# Side-chain swaps in a nanobody designed against a chorismate pyruvate-lyase family protein

The target was a chorismate pyruvate-lyase family protein from Bacteroidota, possibly a single domain of it.

Target sequence: MYKQNNEFTNVDYILYELMHTTKSTTKLMERIAKMTLNVDLIKQSQYTVNEKFFLKRQTLLFFSSVYQPIIYSESLINFCNISHDQQRLLSSGSLTIGRVFSNQEIDKKNITIETIQSKAVMGKLACKSQEIYCKEYEMFVDKINIGIIKEYFSKETIQRAIC

Starting nanobody, numbered sequentially rather than by an antibody scheme: QVQLQESGGGLVQAGGSLRLSCAASGSSFSKYIVGWYRQAPGKLRELVAAILSDDTAIYADSVKGRFTISRDNAKNTVYLQMNSLKAEDTAVYYCNAFLLGGSSVRDYWGQGTQVTVSS

Folding the sequences together gives this model.
Amino acid sequence: MYKQNNEFTNVDYILYELMHTTKSTTKLMERIAKMTLNVDLIKQSQYTVNEKFFLKRQTLLFFSSVYQPIIYSESLINFCNISHDQQRLLSSGSLTIGRVFSNQEIDKKNITIETIQSKAVMGKLACKSQEIYCKEYEMFVDKINIGIIKEYFSKETIQRAIC
Amino acid sequence: QVQLQESGGGLVQAGGSLRLSCAASGSSFSKYIVGWYRQAPGKLRELVAAILSDDTAIYADSVKGRFTISRDNAKNTVYLQMNSLKAEDTAVYYCNAFLLGGSSVRDYWGQGTQVTVSS
């Protein structure tokens, strides 16, 4: 996507696109930064409800330094709706969700966007901004609902992708 | 509350032109990012054009050179001028108005207007 002035570096537009896209967050941010998006696993846990298996993940997404992340992500993935190989890749903590499903059609439904104030999230993002956005959605891969994702970011942290 | 009303859709022959309007009521949207999206049956919604708060215009590659987005703050309206229309431009077109800042996100969508391009 180009604008008439060929300026893709406007952070307000990047925030706009990030909040409204139904496509892969990983692909969007990599296109903007022209770098590979890396992941650091903060915490994960597995649990079973009515014989269905779920993975809960907390991750930092970053380009150059885990100490300057761009997005903090929380996800709840229904392992029953993905392959055994995908389960292993997600559980390894080494790949973004968008990377695991990069060859498939990604859609997002029931998107909500809120502003929150949380010192814990500010700490995870290593940011001074108190205006934190939370994008929450149901993630679909090839039209199958695979879970719920929350992505936390601020104008400050997204600015890190532009340089 | 901001309410958005799209207008200007309809049936047009290939090569023709249409002008879509997105009129806002309730409050001024001069500081908003306003985007036009489209969705054809069986396809994902895609951004067509956006106008930023500083009036910078952004276009999808598929429409660059054919479509022009503009803002008239006196009428509280954003326009999408669509020239050299092709069958592939057939879709429902949606207006989105978006404002960051303060204690809340303001994000409003219109109900859409149909554009049909016949050969």

All structures and binding outcomes described here were predicted by computer, and none was measured.

## Step 1: Leu100→Val

Leu100→Val, in the nanobody's CDR3, ranked worse than the starting design, which remained the parent sequence. The leucine had rested against target Leu15, Met19 and Tyr133, and the valine variant could not be placed reliably. Valine is shorter and branches next to the backbone, so it may have fitted this largely hydrophobic patch poorly.

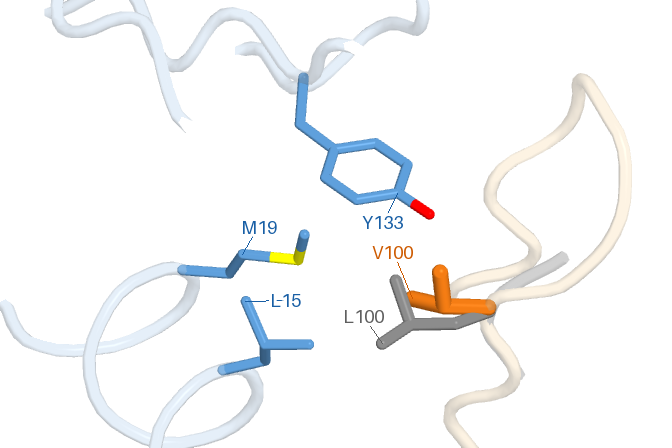
Leu100→Val near target Leu15, Met19 and Tyr133, with the old side chain in gray, the new one in orange and target residues in blue. The close-ups each come from a single predicted structure, whose polar contacts are dashed; some don't hold up in repeat predictions, and the text doesn't count them.

## Step 2: Ile33→Asn

The CDR1 swap Ile33→Asn was predicted to be highly damaging and was discarded. The isoleucine had lain against Asp12 and Tyr16 on a target helix, whereas the variant had no dependable binding arrangement. A polar amide was probably a poor substitute for a hydrocarbon surface beside the tyrosine ring.

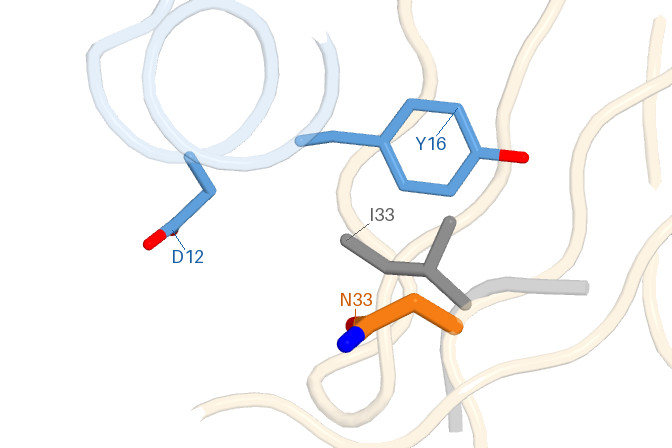
Ile33→Asn beside target Asp12 and Tyr16.

## Step 3: Val105→Trp

With Val105→Trp in CDR3, the modelled interaction became much weaker, and the parent sequence was kept. The valine had sat against the target's strand residues Ile113 and Tyr133. No reliable complex emerged with tryptophan, whose large indole may have needed more room than this site offered.

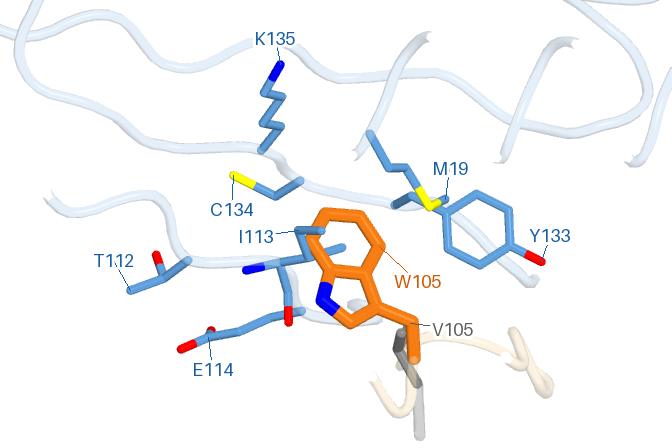
Val105→Trp, overlaid on the earlier design's pose, near target Met19, Ile113, Glu114 and Tyr133.

## Step 4: Leu52→Glu/Ile58→Val/Ser104→Arg/Val105→Ile

Leu52→Glu/Ile58→Val/Ser104→Arg/Val105→Ile ranked far worse and was dropped. In the parent's CDR2, Leu52 had touched target Asn10 and Tyr13, and Ile58 had also met Tyr13. In CDR3, Ser104 had grazed target Thr115, while Val105 lay against Ile113 and Tyr133. The variant's placement was uncertain. A charge beside the Tyr13 ring may have been costly, but no swap could be singled out.

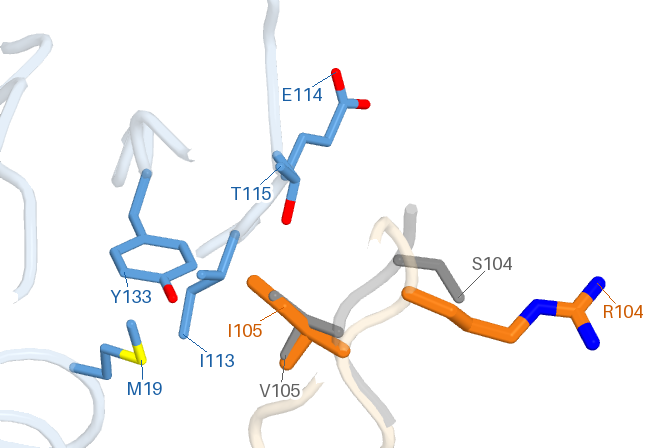
Val105→Ile and Ser104→Arg near target Ile113, Glu114, Thr115 and Tyr133.

## Step 5: Ile58→Leu

Ile58→Leu was predicted to weaken binding greatly and was not retained. The isoleucine had leaned on target Tyr13, and its isomer gave no trustworthy pose. Because the two residues have the same size and similar hydrophobicity, this CDR2 position appeared sensitive to side-chain shape.

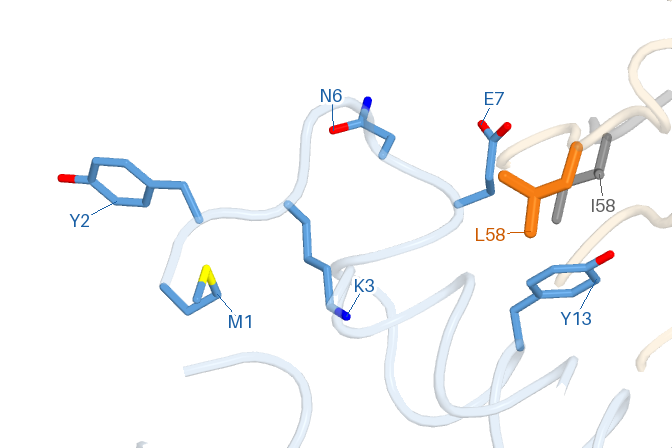
Ile58→Leu near target Tyr2, Glu7 and Tyr13.

## Step 6: Ala57→Leu/Gly101→Ser/Gly102→Arg/Ser104→Gly

The combination Ala57→Leu/Gly101→Ser/Gly102→Arg/Ser104→Gly ranked far below the parent sequence and was set aside. Ala57, in CDR2, had made no consistent target contact. The CDR3 residues had only brushed the target: Gly101 at Glu131 and Tyr133, Gly102 at Thr115 and Glu131, and Ser104 at Thr115. The variant could not be positioned with confidence. Moving glycines may have altered the loop's shape, although these light contacts did not identify a cause.

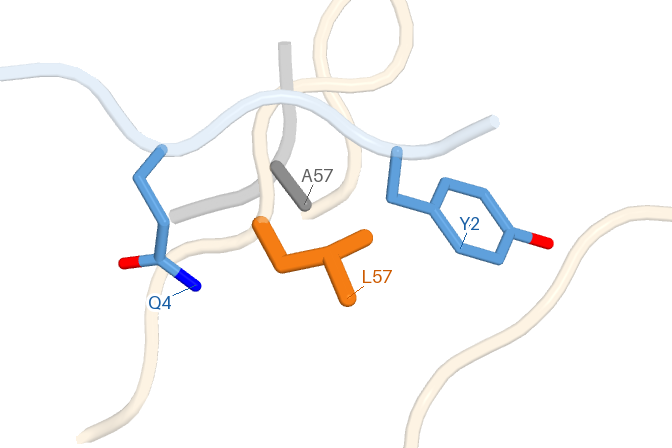
Ala57→Leu near target Tyr2 and Gln4.

## Step 7: Ile58→His

Ile58→His was predicted to strengthen binding greatly, and the variant became the parent sequence. Like isoleucine, the histidine lay against target Tyr13. Elsewhere, the backbone of nanobody Gly102 gained a hydrogen bond to target Glu131. A flat, polar imidazole may have suited the tyrosine ring better than either isoleucine or leucine, although the contacts did not show how it influenced CDR3.

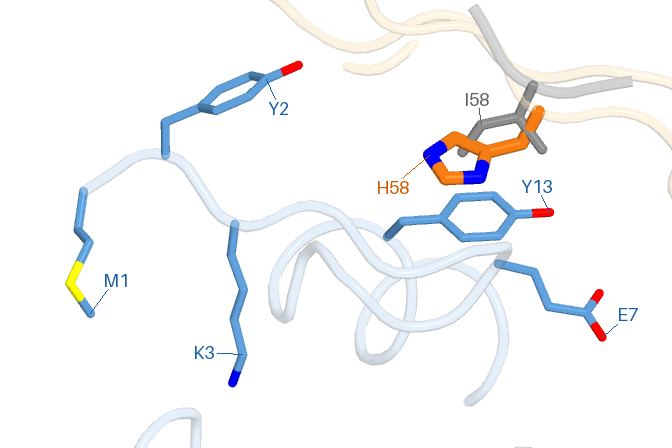
Ile58→His near target Tyr2, Glu7 and Tyr13.

## Step 8: Phe98→Ile

Phe98→Ile, in CDR3, was predicted to be tolerated, ranking about level with the parent sequence, which stayed in place. The phenylalanine had covered target Tyr16, Met19 and His20; isoleucine no longer reached Met19. Nanobody Ala50 gained contact with Tyr16, Asn96 did so with His20, and the Gly101 backbone hydrogen-bonded to Tyr133, while Leu100 lost contact with that tyrosine. These changes may have cancelled out, and an aromatic ring seemed unnecessary at position 98.

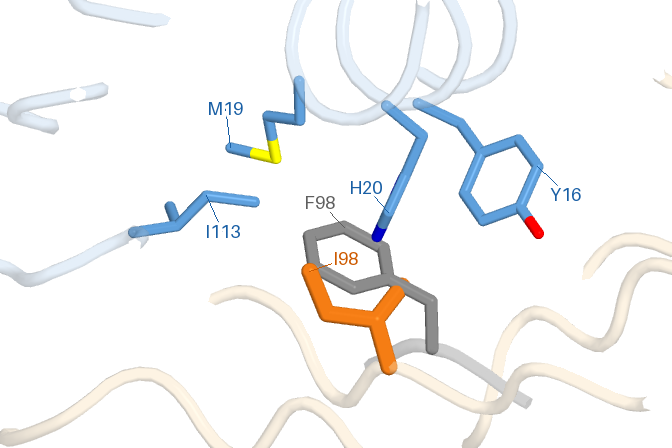
Phe98→Ile near target Tyr16, Met19, His20 and Ile113.

## Step 9: Leu100→Ile

The modelled interaction got weaker with Leu100→Ile, so leucine stayed. In this parent it had nestled among target Asp12, Leu15, Met19 and Tyr133, whereas isoleucine only skimmed Leu15 and Tyr133. The hydrogen bond from the nanobody's Gly102 backbone to target Glu131 also disappeared. Together with the valine result, this suggested that branching at the β-carbon kept the side chain from reaching into the patch.

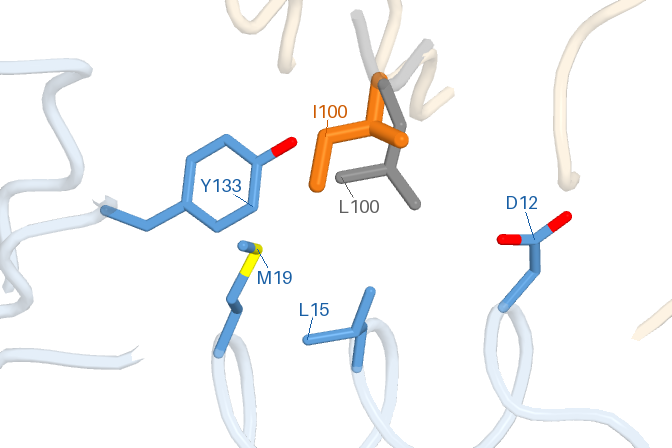
Leu100→Ile near target Asp12, Leu15, Met19 and Tyr133.

## Step 10: Gly35→Trp/Asp54→Thr/His58→Thr/Val105→Trp

Gly35→Trp/Asp54→Thr/His58→Thr/Val105→Trp was predicted to be severely damaging and was not carried forward. Gly35, in CDR1, had lightly touched target Tyr16, and Asp54, in CDR2, had no stable partner. His58 had met target Tyr13, while Val105 had contacted Ile113, Glu114 and Tyr133. No credible pose was obtained. Val105→Trp had already ranked far worse alone and might have sufficed here, leaving the effects of the other swaps unresolved.

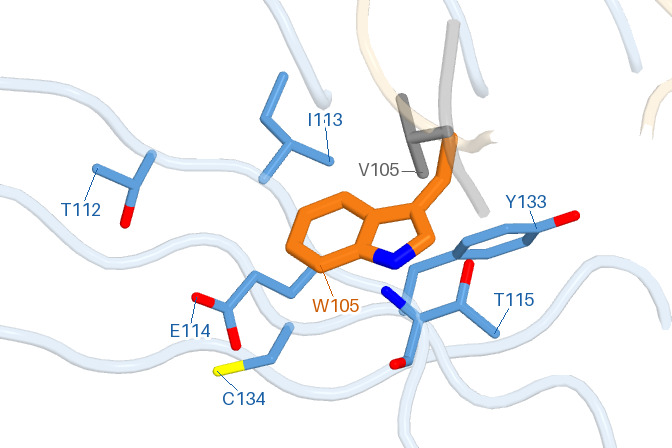
Val105→Trp, superimposed on the earlier design's pose, near target Ile113, Glu114, Thr115 and Tyr133.

## Step 11: Ser103→Gln

Ser103→Gln left predicted binding essentially unchanged and was not adopted. Both residues made only glancing contact with target Thr115, although the variant gained a hydrogen bond between the nanobody's Gly101 backbone and target Glu131. This CDR3 side chain probably faced mostly solvent, where either polar group could be accommodated.

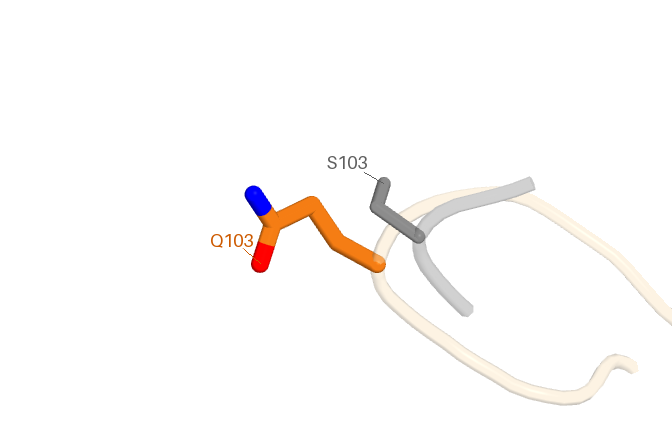
Ser103→Gln, with no target residue near enough to be drawn.

## Step 12: Gly101→Arg

Gly101→Arg ranked worse, and the parent sequence was retained. The glycine had grazed target Glu131 and Tyr133, but arginine found no lasting partner despite the nearby negative charge. Nanobody His58 gained contact with target Glu7, while the Gly102 backbone lost its hydrogen bond to Glu131. Glycine's flexibility may have helped the loop adopt the shape needed for that bond.

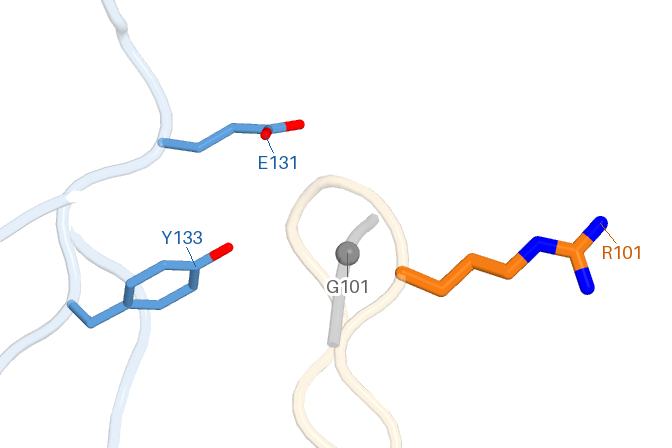
Gly101→Arg near target Glu131 and Tyr133.

## Step 13: Gly102→Arg

Predicted binding weakened with Gly102→Arg, and the swap was discarded. The glycine backbone had hydrogen-bonded to Glu131, in a target loop, whereas arginine made only marginal contact with it. The opposite charges yielded no salt bridge, and the long side chain may have displaced the backbone from its partner.

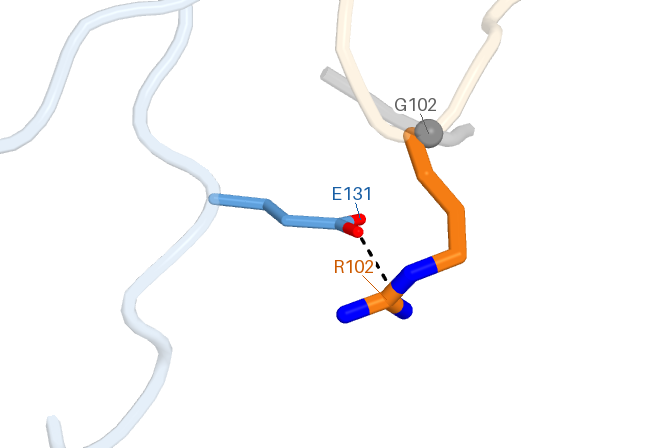
Gly102→Arg beside target Glu131.

## Step 14: Ile33→Met

Ile33→Met ranked far worse than the parent sequence and was rejected. Methionine touched target Asp12 and Tyr16 just as isoleucine had, so the contacts did not explain the drop. Hydrophobicity alone appeared insufficient, and a flexible, unbranched chain may have fitted the helix less snugly.

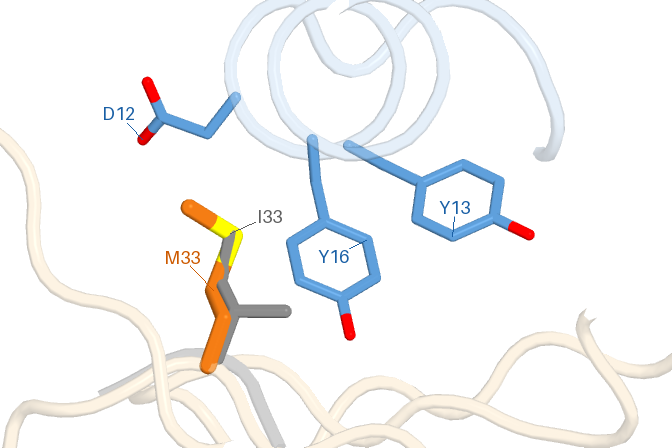
Ile33→Met near target Asp12, Tyr13 and Tyr16.

## Step 15: Ile33→Phe

For Ile33→Phe, the modelled interaction was much weaker, and isoleucine was kept. The contacts with target Asp12 and Tyr16 again persisted and offered no explanation. With polar, flexible and aromatic replacements all ranking far worse, the site seemed to favor isoleucine's compact, branched hydrocarbon shape.

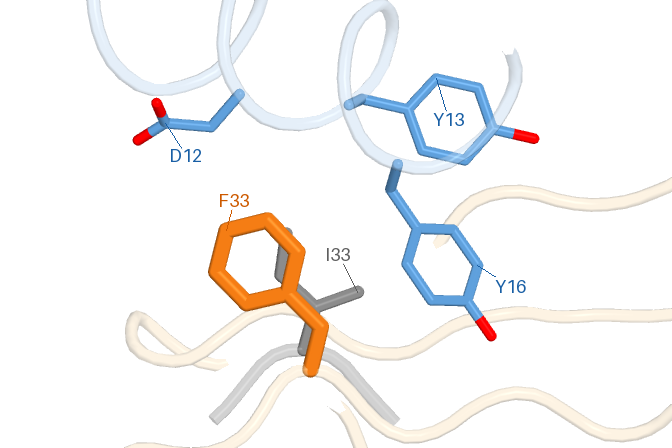
Ile33→Phe near target Asp12, Tyr13 and Tyr16.

## Step 16: Gly35→Tyr

Gly35→Tyr was predicted to be very damaging, so the parent sequence stood. The glycine had just touched target Tyr16, and the variant had no well-defined position on the target. The absence of a side chain probably left room for the target's ring, a reading also consistent with the earlier combination containing Gly35→Trp.

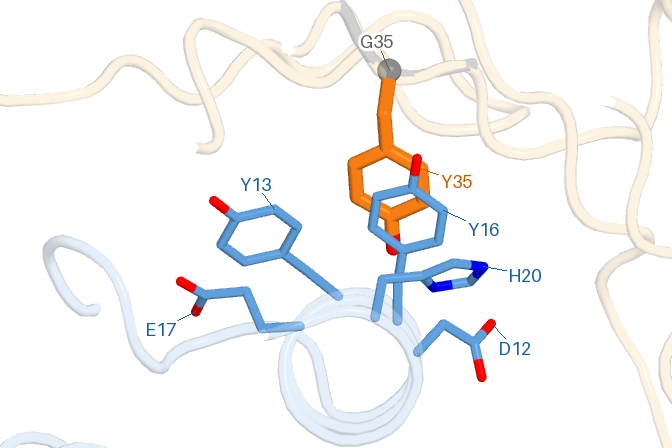
Gly35→Tyr, overlaid on the earlier design's pose, near target Asp12, Tyr13, Tyr16, Glu17 and His20.

## Step 17: Leu100→Met

Leu100→Met was predicted to be advantageous and gave the new parent sequence. Methionine kept leucine's contacts with target Asp12, Leu15 and Tyr133 but not with Met19, so the gain did not reflect added partners. Unlike valine and isoleucine, both leucine and methionine are unbranched at the β-carbon, and methionine's extra flexibility may have let it settle better into the patch.

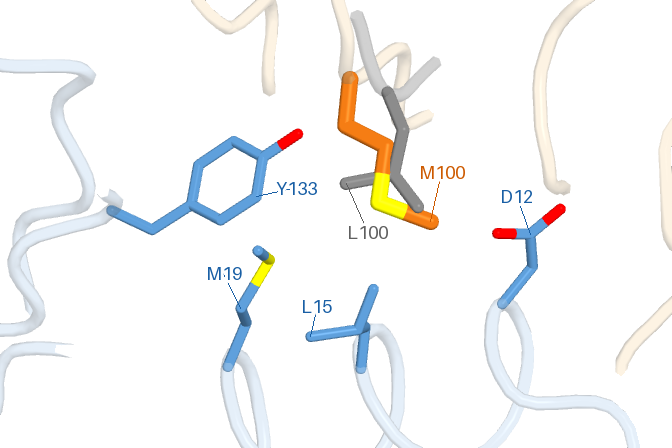
Leu100→Met near target Asp12, Leu15, Met19 and Tyr133.

## Step 18: Phe98→Leu/Gly102→Thr/Ser103→Gly/Ser104→Lys

The CDR3 combination Phe98→Leu/Gly102→Thr/Ser103→Gly/Ser104→Lys ranked better and was carried forward. Leu98 preserved phenylalanine's contacts with target Tyr16, Met19 and His20. Thr102 kept the backbone hydrogen bond to target Glu131, showing that glycine was not required there. Gly103 formed its own backbone bond to Glu131, where serine had merely brushed Thr115. Lys104 grazed Thr115, as serine had, and also Glu131.

Elsewhere, the nanobody's Gly35 backbone gained a hydrogen bond to target Tyr16, while Tyr37 lost its hydrogen bond to that residue and Leu47 lost contact with it. Nanobody Tyr37 and Asn96 both came to rest against target His20. A closer backbone fit around Glu131 was a plausible source of the gain, but no swap was tested alone.

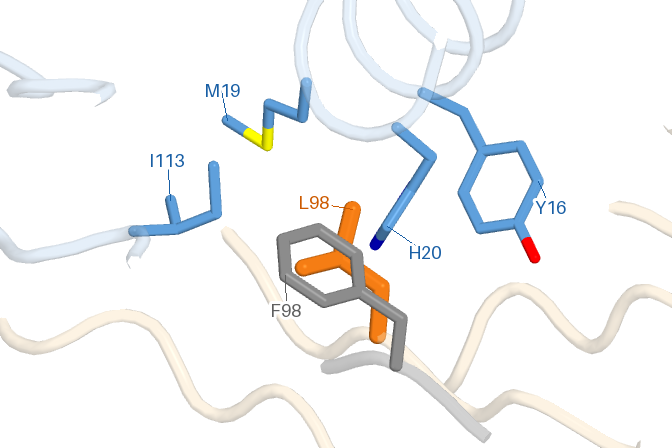
Phe98→Leu near target Tyr16, Met19, His20 and Ile113.

## Overall best design

The step 18 variant was the best design, ranking far better than the start with a confidently predicted interface. It carried Ile58→His/Phe98→Leu/Leu100→Met/Gly102→Thr/Ser103→Gly/Ser104→Lys.

Final sequence: QVQLQESGGGLVQAGGSLRLSCAASGSSFSKYIVGWYRQAPGKLRELVAAILSDDTAHYADSVKGRFTISRDNAKNTVYLQMNSLKAEDTAVYYCNALLMGTGKVRDYWGQGTQVTVSS

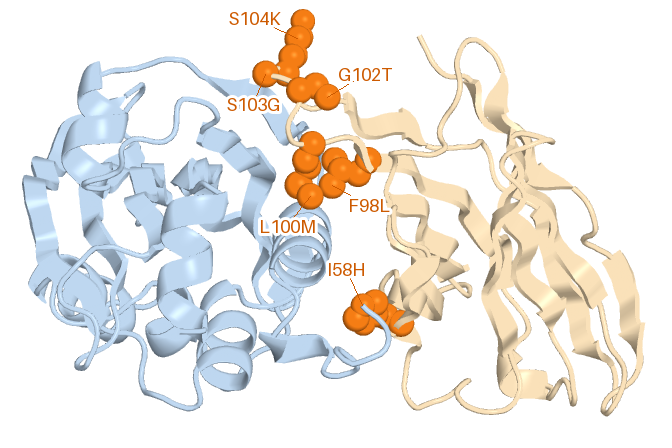
The final complex, with the target in pale blue, the nanobody in pale orange and side chains that differ from the start as orange spheres.

## What the predictions favored

The modelled interface centered on the target's helical residues Asp12 to His20. The predictions favored nanobody isoleucine at 33 against target Asp12 and Tyr16, glycine at 35 beside Tyr16, and histidine at 58 against Tyr13 and Glu7. Position 98 accepted aromatic or aliphatic hydrophobic residues over Tyr16 and His20. Position 100 favored a long hydrophobic side chain without β-branching, best of all methionine, which in the final complex met target Asp12, Leu15, Met19 and Tyr133.

Compact Val105 suited the target's strand surface at Ile113 to Thr115 and Tyr133. Target Glu131 was engaged through the backbone of nanobody residues 101 to 103, as Gly-Thr-Gly. Untested positions completed the interface: nanobody Asn96 hydrogen-bonded to target Tyr16, Arg45 and Asp107 hydrogen-bonded to His20, and framework Tyr37, Leu44, Leu47 and Trp109 added packing.

The predictions disfavored replacing Ile33, placing large rings at 35 or 105, using leucine at 58 or β-branched residues at 100, and introducing arginine at 101 or 102. Overall, they favored closely fitting side chains over the helix and a CDR3 backbone able to reach Glu131.